Mutating a minibinder against a DUF2383 domain-containing protein

The target was a DUF2383 domain-containing protein from Bacillota.

Target sequence: MADIKSDSEMLAEIYRNTHYALQSISDVLPETEDEKMQELLKKMHDEYELISGKAALLAKEKDLELKEPNPLKKAMMWSSIKMSTFKDNSRGHIAEMMTQGTVMGTTALLRSLNDSKDNLSDEVRSLCKELLHMEESYEEQFKKYL

Starting minibinder: DGWFDFFLRRFFKTIIEAAKEYLKDKNPERAEKIVEKVEELYDEVAEHTDDFSYEEVLSILREIARNHGYSFEIEDGRIRITA

Predicted starting complex, target first:
Amino acid sequence: MADIKSDSEMLAEIYRNTHYALQSISDVLPETEDEKMQELLKKMHDEYELISGKAALLAKEKDLELKEPNPLKKAMMWSSIKMSTFKDNSRGHIAEMMTQGTVMGTTALLRSLNDSKDNLSDEVRSLCKELLHMEESYEEQFKKYL
Amino acid sequence: DGWFDFFLRRFFKTIIEAAKEYLKDKNPERAEKIVEKVEELYDEVAEHTDDFSYEEVLSILREIARNHGYSFEIEDGRIRITA
């Protein structure tokens, strides 16, 4: 049975996707020595910040509280990224990690969107599509460094 | 969430690979037993994420290692296994 989400539930999912991605970029950037990868990660971070701001504005309009990742999730992600980049912080490895993470993030979000889109307001549906298109664009850009 | 699920799986995969590498020429049978226990922990954490703290996960990993005669630590992203 499809899990049909409300505006509030979808907006929370958009916010979580955005903030896990921001956490990932913030953890990967200090370990990145390649100038091209630094530039790409910073641009991606800026675009996620814009999405975060749009999500926060819509949440405020709906009187919804959005939660950032909890301490376990932040610590596990940080530790995972530190271990992975300690072994290999090459351009290709960082690109692979970011490609795979982005695909995992977009898969879940796209599934929720397709199941719920007829139940969503135009604003929430549009923001979800904007996030998906942005993530798909960066997936393709990271793939160029594989 | 997909981003978190990816990095959680990668965390455990990296630890399993480190254990296999450390033990491959020393005691591959023991490596299999350690890997089995780490995989069980991964399954439990993945299914019940909100029931664990990061320090609890580390404590369990240290105990798994200790039960087989090894010391396990993660220091600034570096996995250290010693006899």

All structures and outcomes here came from computational prediction, and none was measured in a laboratory.

Trial 1 combined F4->Y and F11->K in the binder's first helix, and predicted affinity decreased sharply. The binder's F4 had rested against target Y20, K73 and M77, and tyrosine lost M77. F11 had covered target M76, S79, S80 and M83, whereas lysine only grazed the serines. A charged side chain probably suited this methionine-rich patch poorly, though either mutation could have contributed.

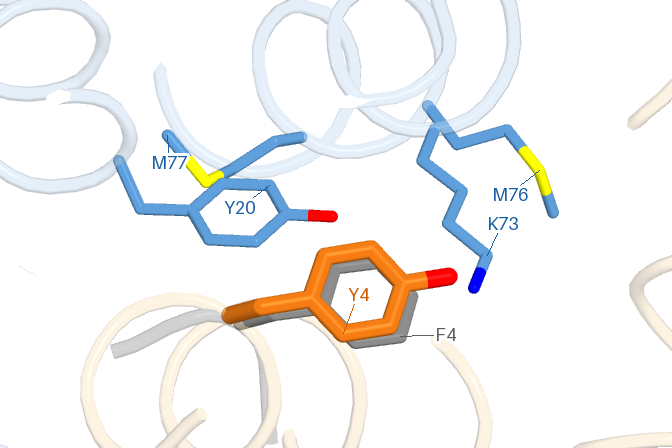
F4->Y beside target Y20, K73, M76 and M77, with the old side chain gray, the new one orange and target residues blue. Throughout, dashed lines are the polar contacts of just the one model drawn; some don't hold up in repeat predictions, and the text doesn't count them.

Trial 2, I15->V with Y54->F, was predicted to be deleterious. In the first helix, the shorter valine no longer reached target M83. In the third, phenylalanine kept Y54's contacts with target A75, M76 and S79 but lacked the hydroxyl that had hydrogen-bonded to S79. Either loss might have mattered.

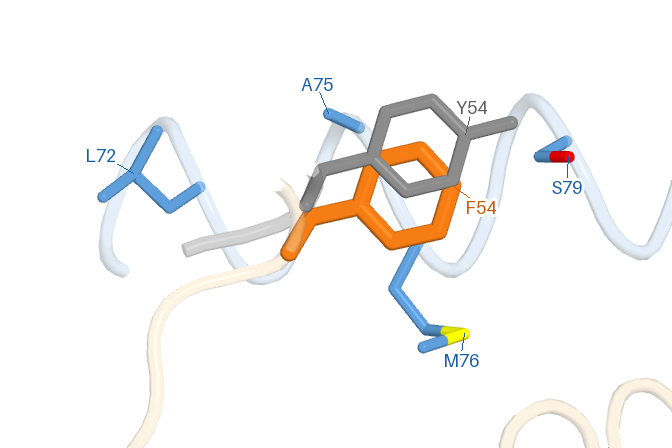
Y54->F with target L72, A75, M76 and S79.

In trial 3, R9->Q left predicted affinity essentially unchanged. Neither side chain made lasting contact with the target from this first-helix position, so the positive charge seemed dispensable.

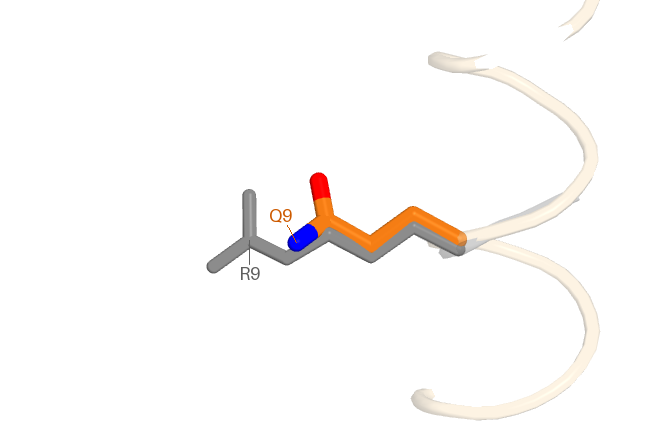
R9->Q, with no target residue near enough to show.

Trial 4 paired F7->Y with T49->A and was predicted to be neutral. The binder's F7 lay among target S24, M77, S80, I81 and M97. Tyrosine kept these neighbors and added a hydrogen bond to S24, while alanine at loop position 49 loosened the contact with target K73. Salt bridges from binder E17 to target K87 and binder D76 to target K82 also vanished, suggesting that neither was essential.

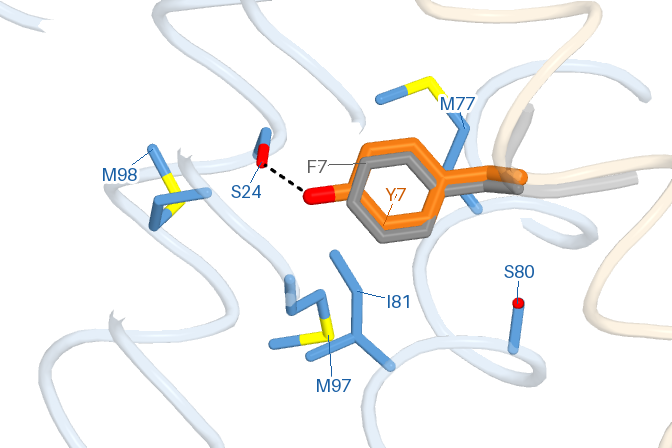
F7->Y among target S24, M77, S80, I81 and M97.

Trial 5 made F11->L alone, which was expected to reduce affinity greatly. Leucine still touched target M76, S79, S80 and M83, and the binder's D76 lost a salt bridge already seen to be expendable, so the contacts did not explain the drop. A broad, flat ring may have filled this site better than leucine or lysine could.

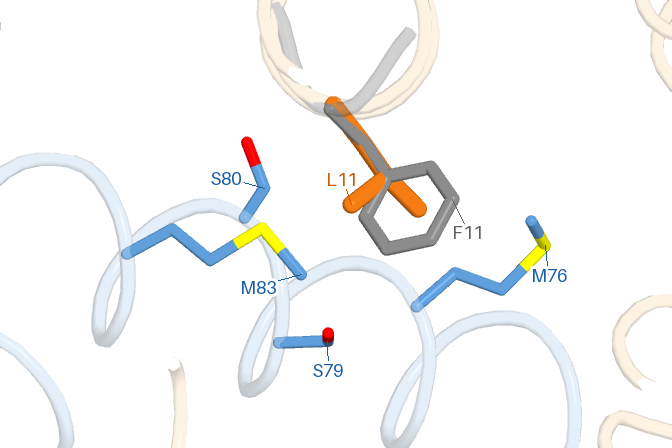
F11->L facing target M76, S79, S80 and M83.

For Y42->A and H68->E in trial 6, predicted affinity stayed about level. These positions, in the binder's second and third helices, had no persistent target contact before or after, which probably explained their tolerance.

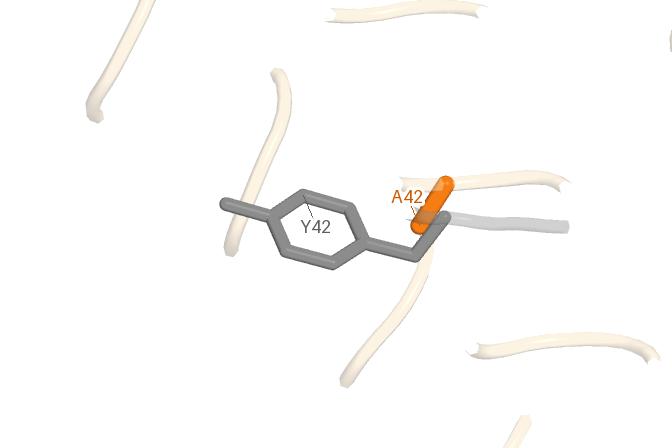
Y42->A, with no target residue within drawing range.

Trial 7 joined I15->V to Y54->E and was predicted to be strongly deleterious. The binder could not be placed reliably, so its new contacts were unknown. This design differed from trial 2 only in having glutamate instead of phenylalanine at position 54, suggesting that a charge was a much poorer partner than a ring for target A75 and M76.

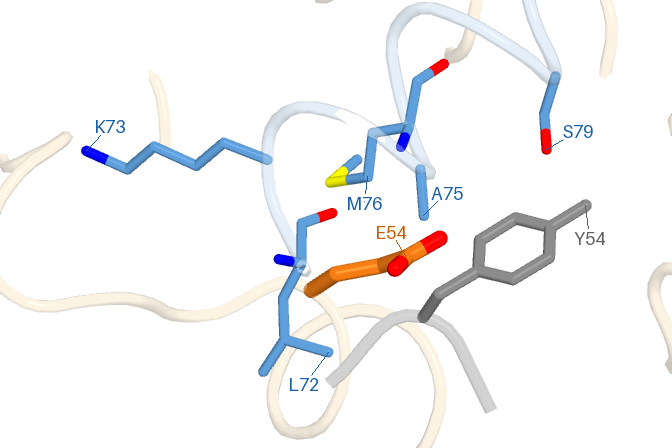
Y54->E near target L72, K73, A75, M76 and S79.

With F12->H in trial 8, predicted affinity fell steeply. No dependable binding arrangement emerged, although the binder's F12 had only brushed target M76. Such a marginal contact could hardly account for the result, and F12 may instead have helped hold the first helix against the rest of the binder.

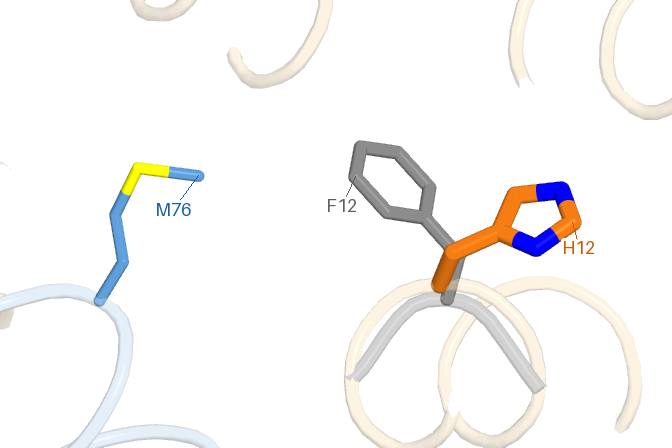
F12->H next to target M76.

Trial 9 tested F12->E, and this was expected to reduce affinity severely. Again the binder's placement was uncertain. Histidine and glutamate are both much more polar than phenylalanine, so both results fitted a need for a hydrophobic side chain here.

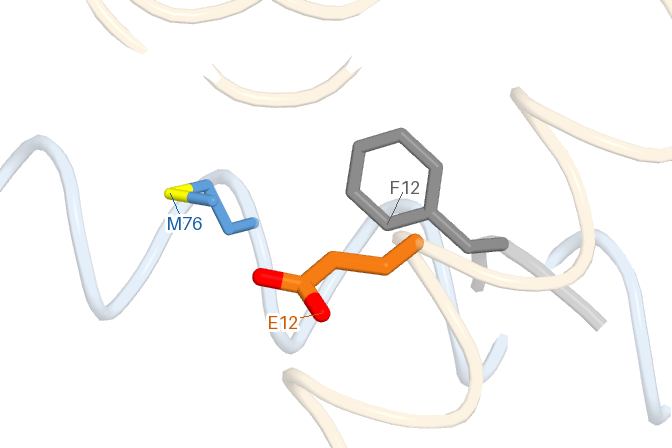
F12->E next to target M76.

Trial 10 introduced F7->Y by itself, and the mutation was predicted to be neutral. The ring kept its neighbors and again hydrogen-bonded to target S24. That bond may only have repaid the cost of taking the hydroxyl out of water.

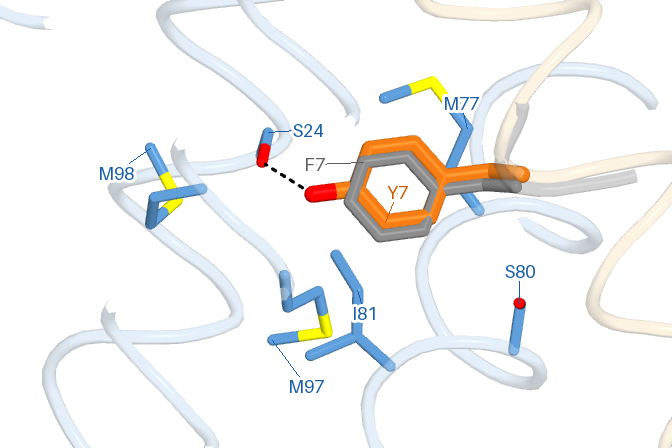
F7->Y surrounded by target S24, M77, S80, I81 and M97.

In trial 11, G2->Q and R78->Y together decreased predicted affinity. Glutamine at the start of the first helix lay against target M104 and A108, which glycine had only skimmed. Tyrosine in the second strand kept arginine's contact with target F86. However, the binder's W3 lost its hydrogen bond to target E135. The larger neighbor might have nudged W3, but the two mutations were not tested separately.

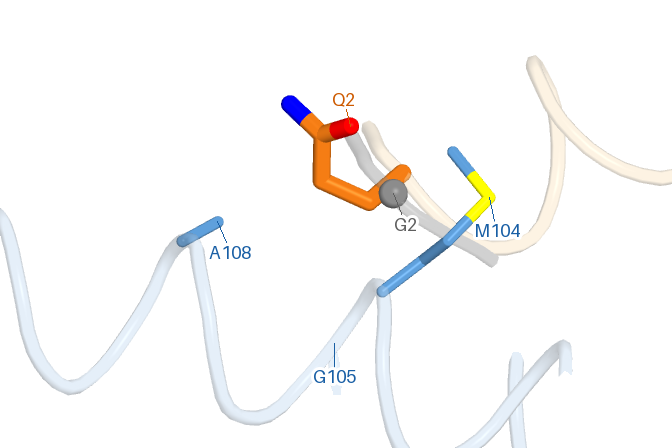
G2->Q beside target M104, G105 and A108.

Trial 12 combined R10->L with D76->N, and the pair was expected to enhance affinity. The binder's R10 had hydrogen-bonded to target S84, H93 and Q100 and leaned on M97. Leucine gave up those bonds and nestled against S84 and M97. At loop position 76, asparagine replaced the salt bridge to target K82 with a hydrogen bond, and the binder's W3 also reached target G105. Leucine may have suited the methionine surface while being easier to bury than arginine, though the credit could not be divided. Both mutations were carried forward in the new running best.

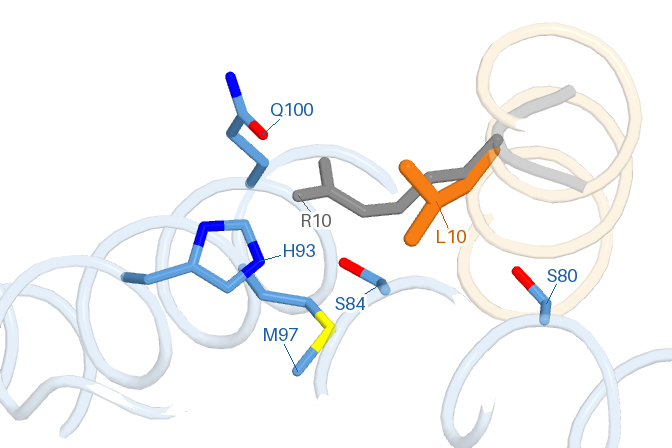
R10->L with target S80, S84, H93, M97 and Q100.

Trial 13 made F4->M, which was predicted to be deleterious relative to the running best. Methionine stayed against target Y20 and K73 but lost M77, as tyrosine had in trial 1. Phenylalanine's rigid, nonpolar ring apparently spanned this site better.

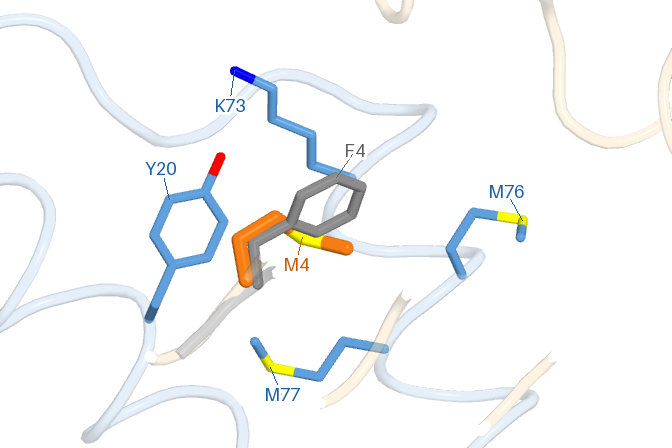
F4->M near target Y20, K73, M76 and M77.

Under D5->N and Y54->F in trial 14, predicted affinity decreased. First-helix position 5 remained only in glancing contact with target M104, while position 54 again lost its hydrogen bond to target S79. Seeing that loss in both this trial and trial 2 pointed toward a useful hydroxyl, although Y54->F was never tested alone.

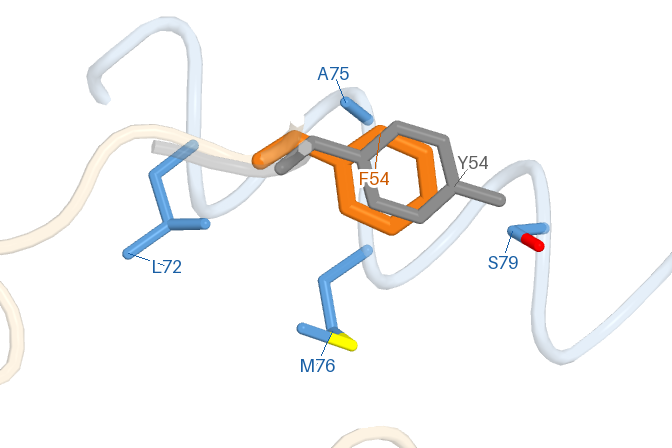
Y54->F alongside target L72, A75, M76 and S79.

Trial 15, F7->I, was expected to reduce affinity substantially. Isoleucine retained side-chain contact with target M77 and I81 but fell short of S24 and M97. The binder's W3 also lost target M44, and its L10 lost M97. Since tyrosine had been tolerated, the site seemed to need an aromatic ring's reach, with hydrophobicity alone insufficient.

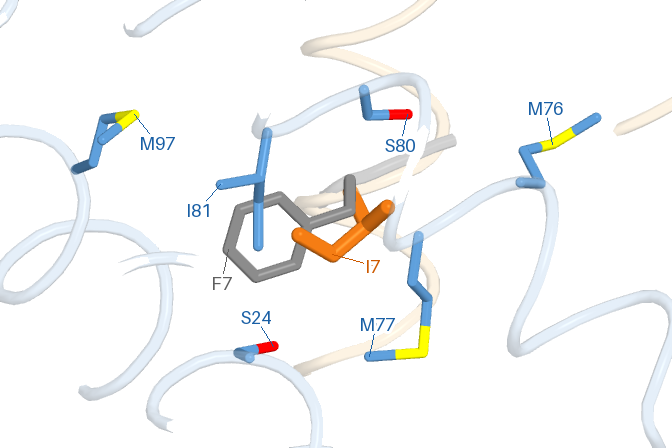
F7->I among target S24, M76, M77, S80, I81 and M97.

Trial 16 applied F7->Y to the running best, and predicted affinity held roughly steady. The hydrogen bond to target S24 returned, while contact with target M97 lapsed. The running best kept phenylalanine.

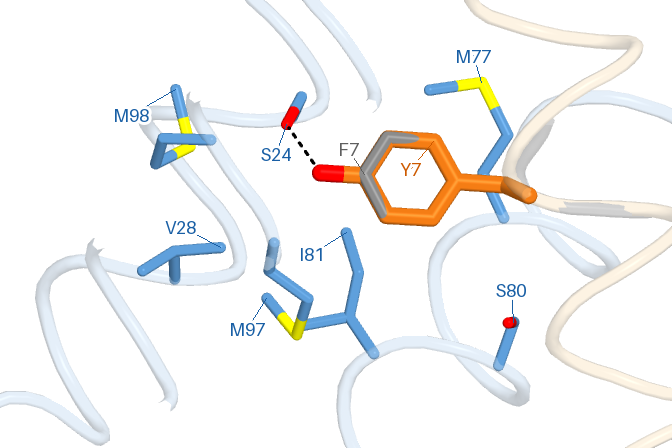
F7->Y with target S24, V28, M77, S80, I81 and M97.

In trial 17, F52->M was predicted to be beneficial. Both side chains only brushed target L72 from this loop, so the local contacts offered no explanation. Elsewhere, the binder's D1 gained a salt bridge to target R16 and its F12 settled against target M76, but both contacts had also appeared in designs with lower predicted affinity. Flexible methionine may have helped the binder seat itself, and it was kept.

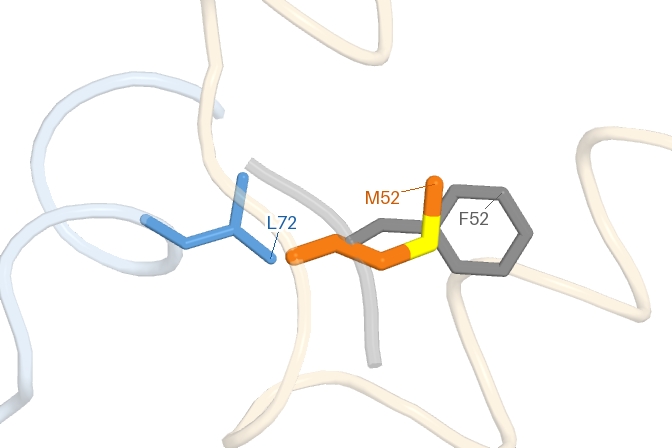
F52->M beside target L72.

The best design overall therefore carried R10->L, F52->M and D76->N. It had a confidently modelled interface and higher predicted affinity than the start.

Final minibinder: DGWFDFFLRLFFKTIIEAAKEYLKDKNPERAEKIVEKVEELYDEVAEHTDDMSYEEVLSILREIARNHGYSFEIENGRIRITA

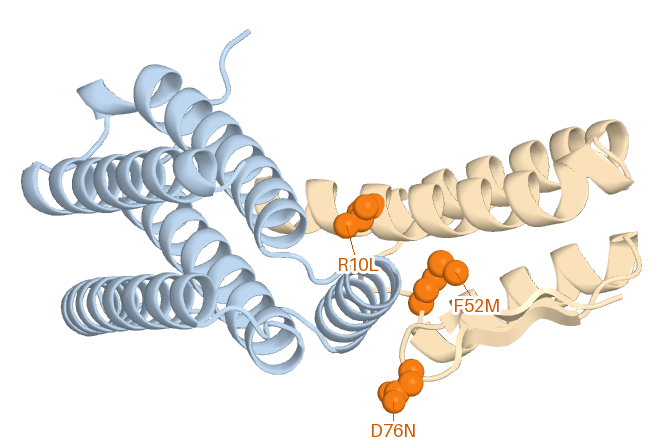
The final complex, with the target pale blue, the binder pale orange and the side chains that differ from the start as orange spheres.

For this target, the predictions favored a helix presenting aromatic side chains to a methionine-rich surface. At binder positions 4 and 11 they favored phenylalanine, against target Y20 and M77 and against target M76 and M83, respectively. Position 7 accepted phenylalanine or tyrosine between target S24 and I81. The binder's W3 and F6 also made broad contacts but were never mutated. F12 appeared to need its hydrophobic character, and Y54 its ring and probably its hydroxyl toward target S79. The predictions also favored methionine at position 52 and, as a pair, leucine at 10 with asparagine at 76. They argued against replacing the rings at 4, 7 and 11 with nonaromatic side chains, placing polar residues at 12, or putting charges at 11 or 54.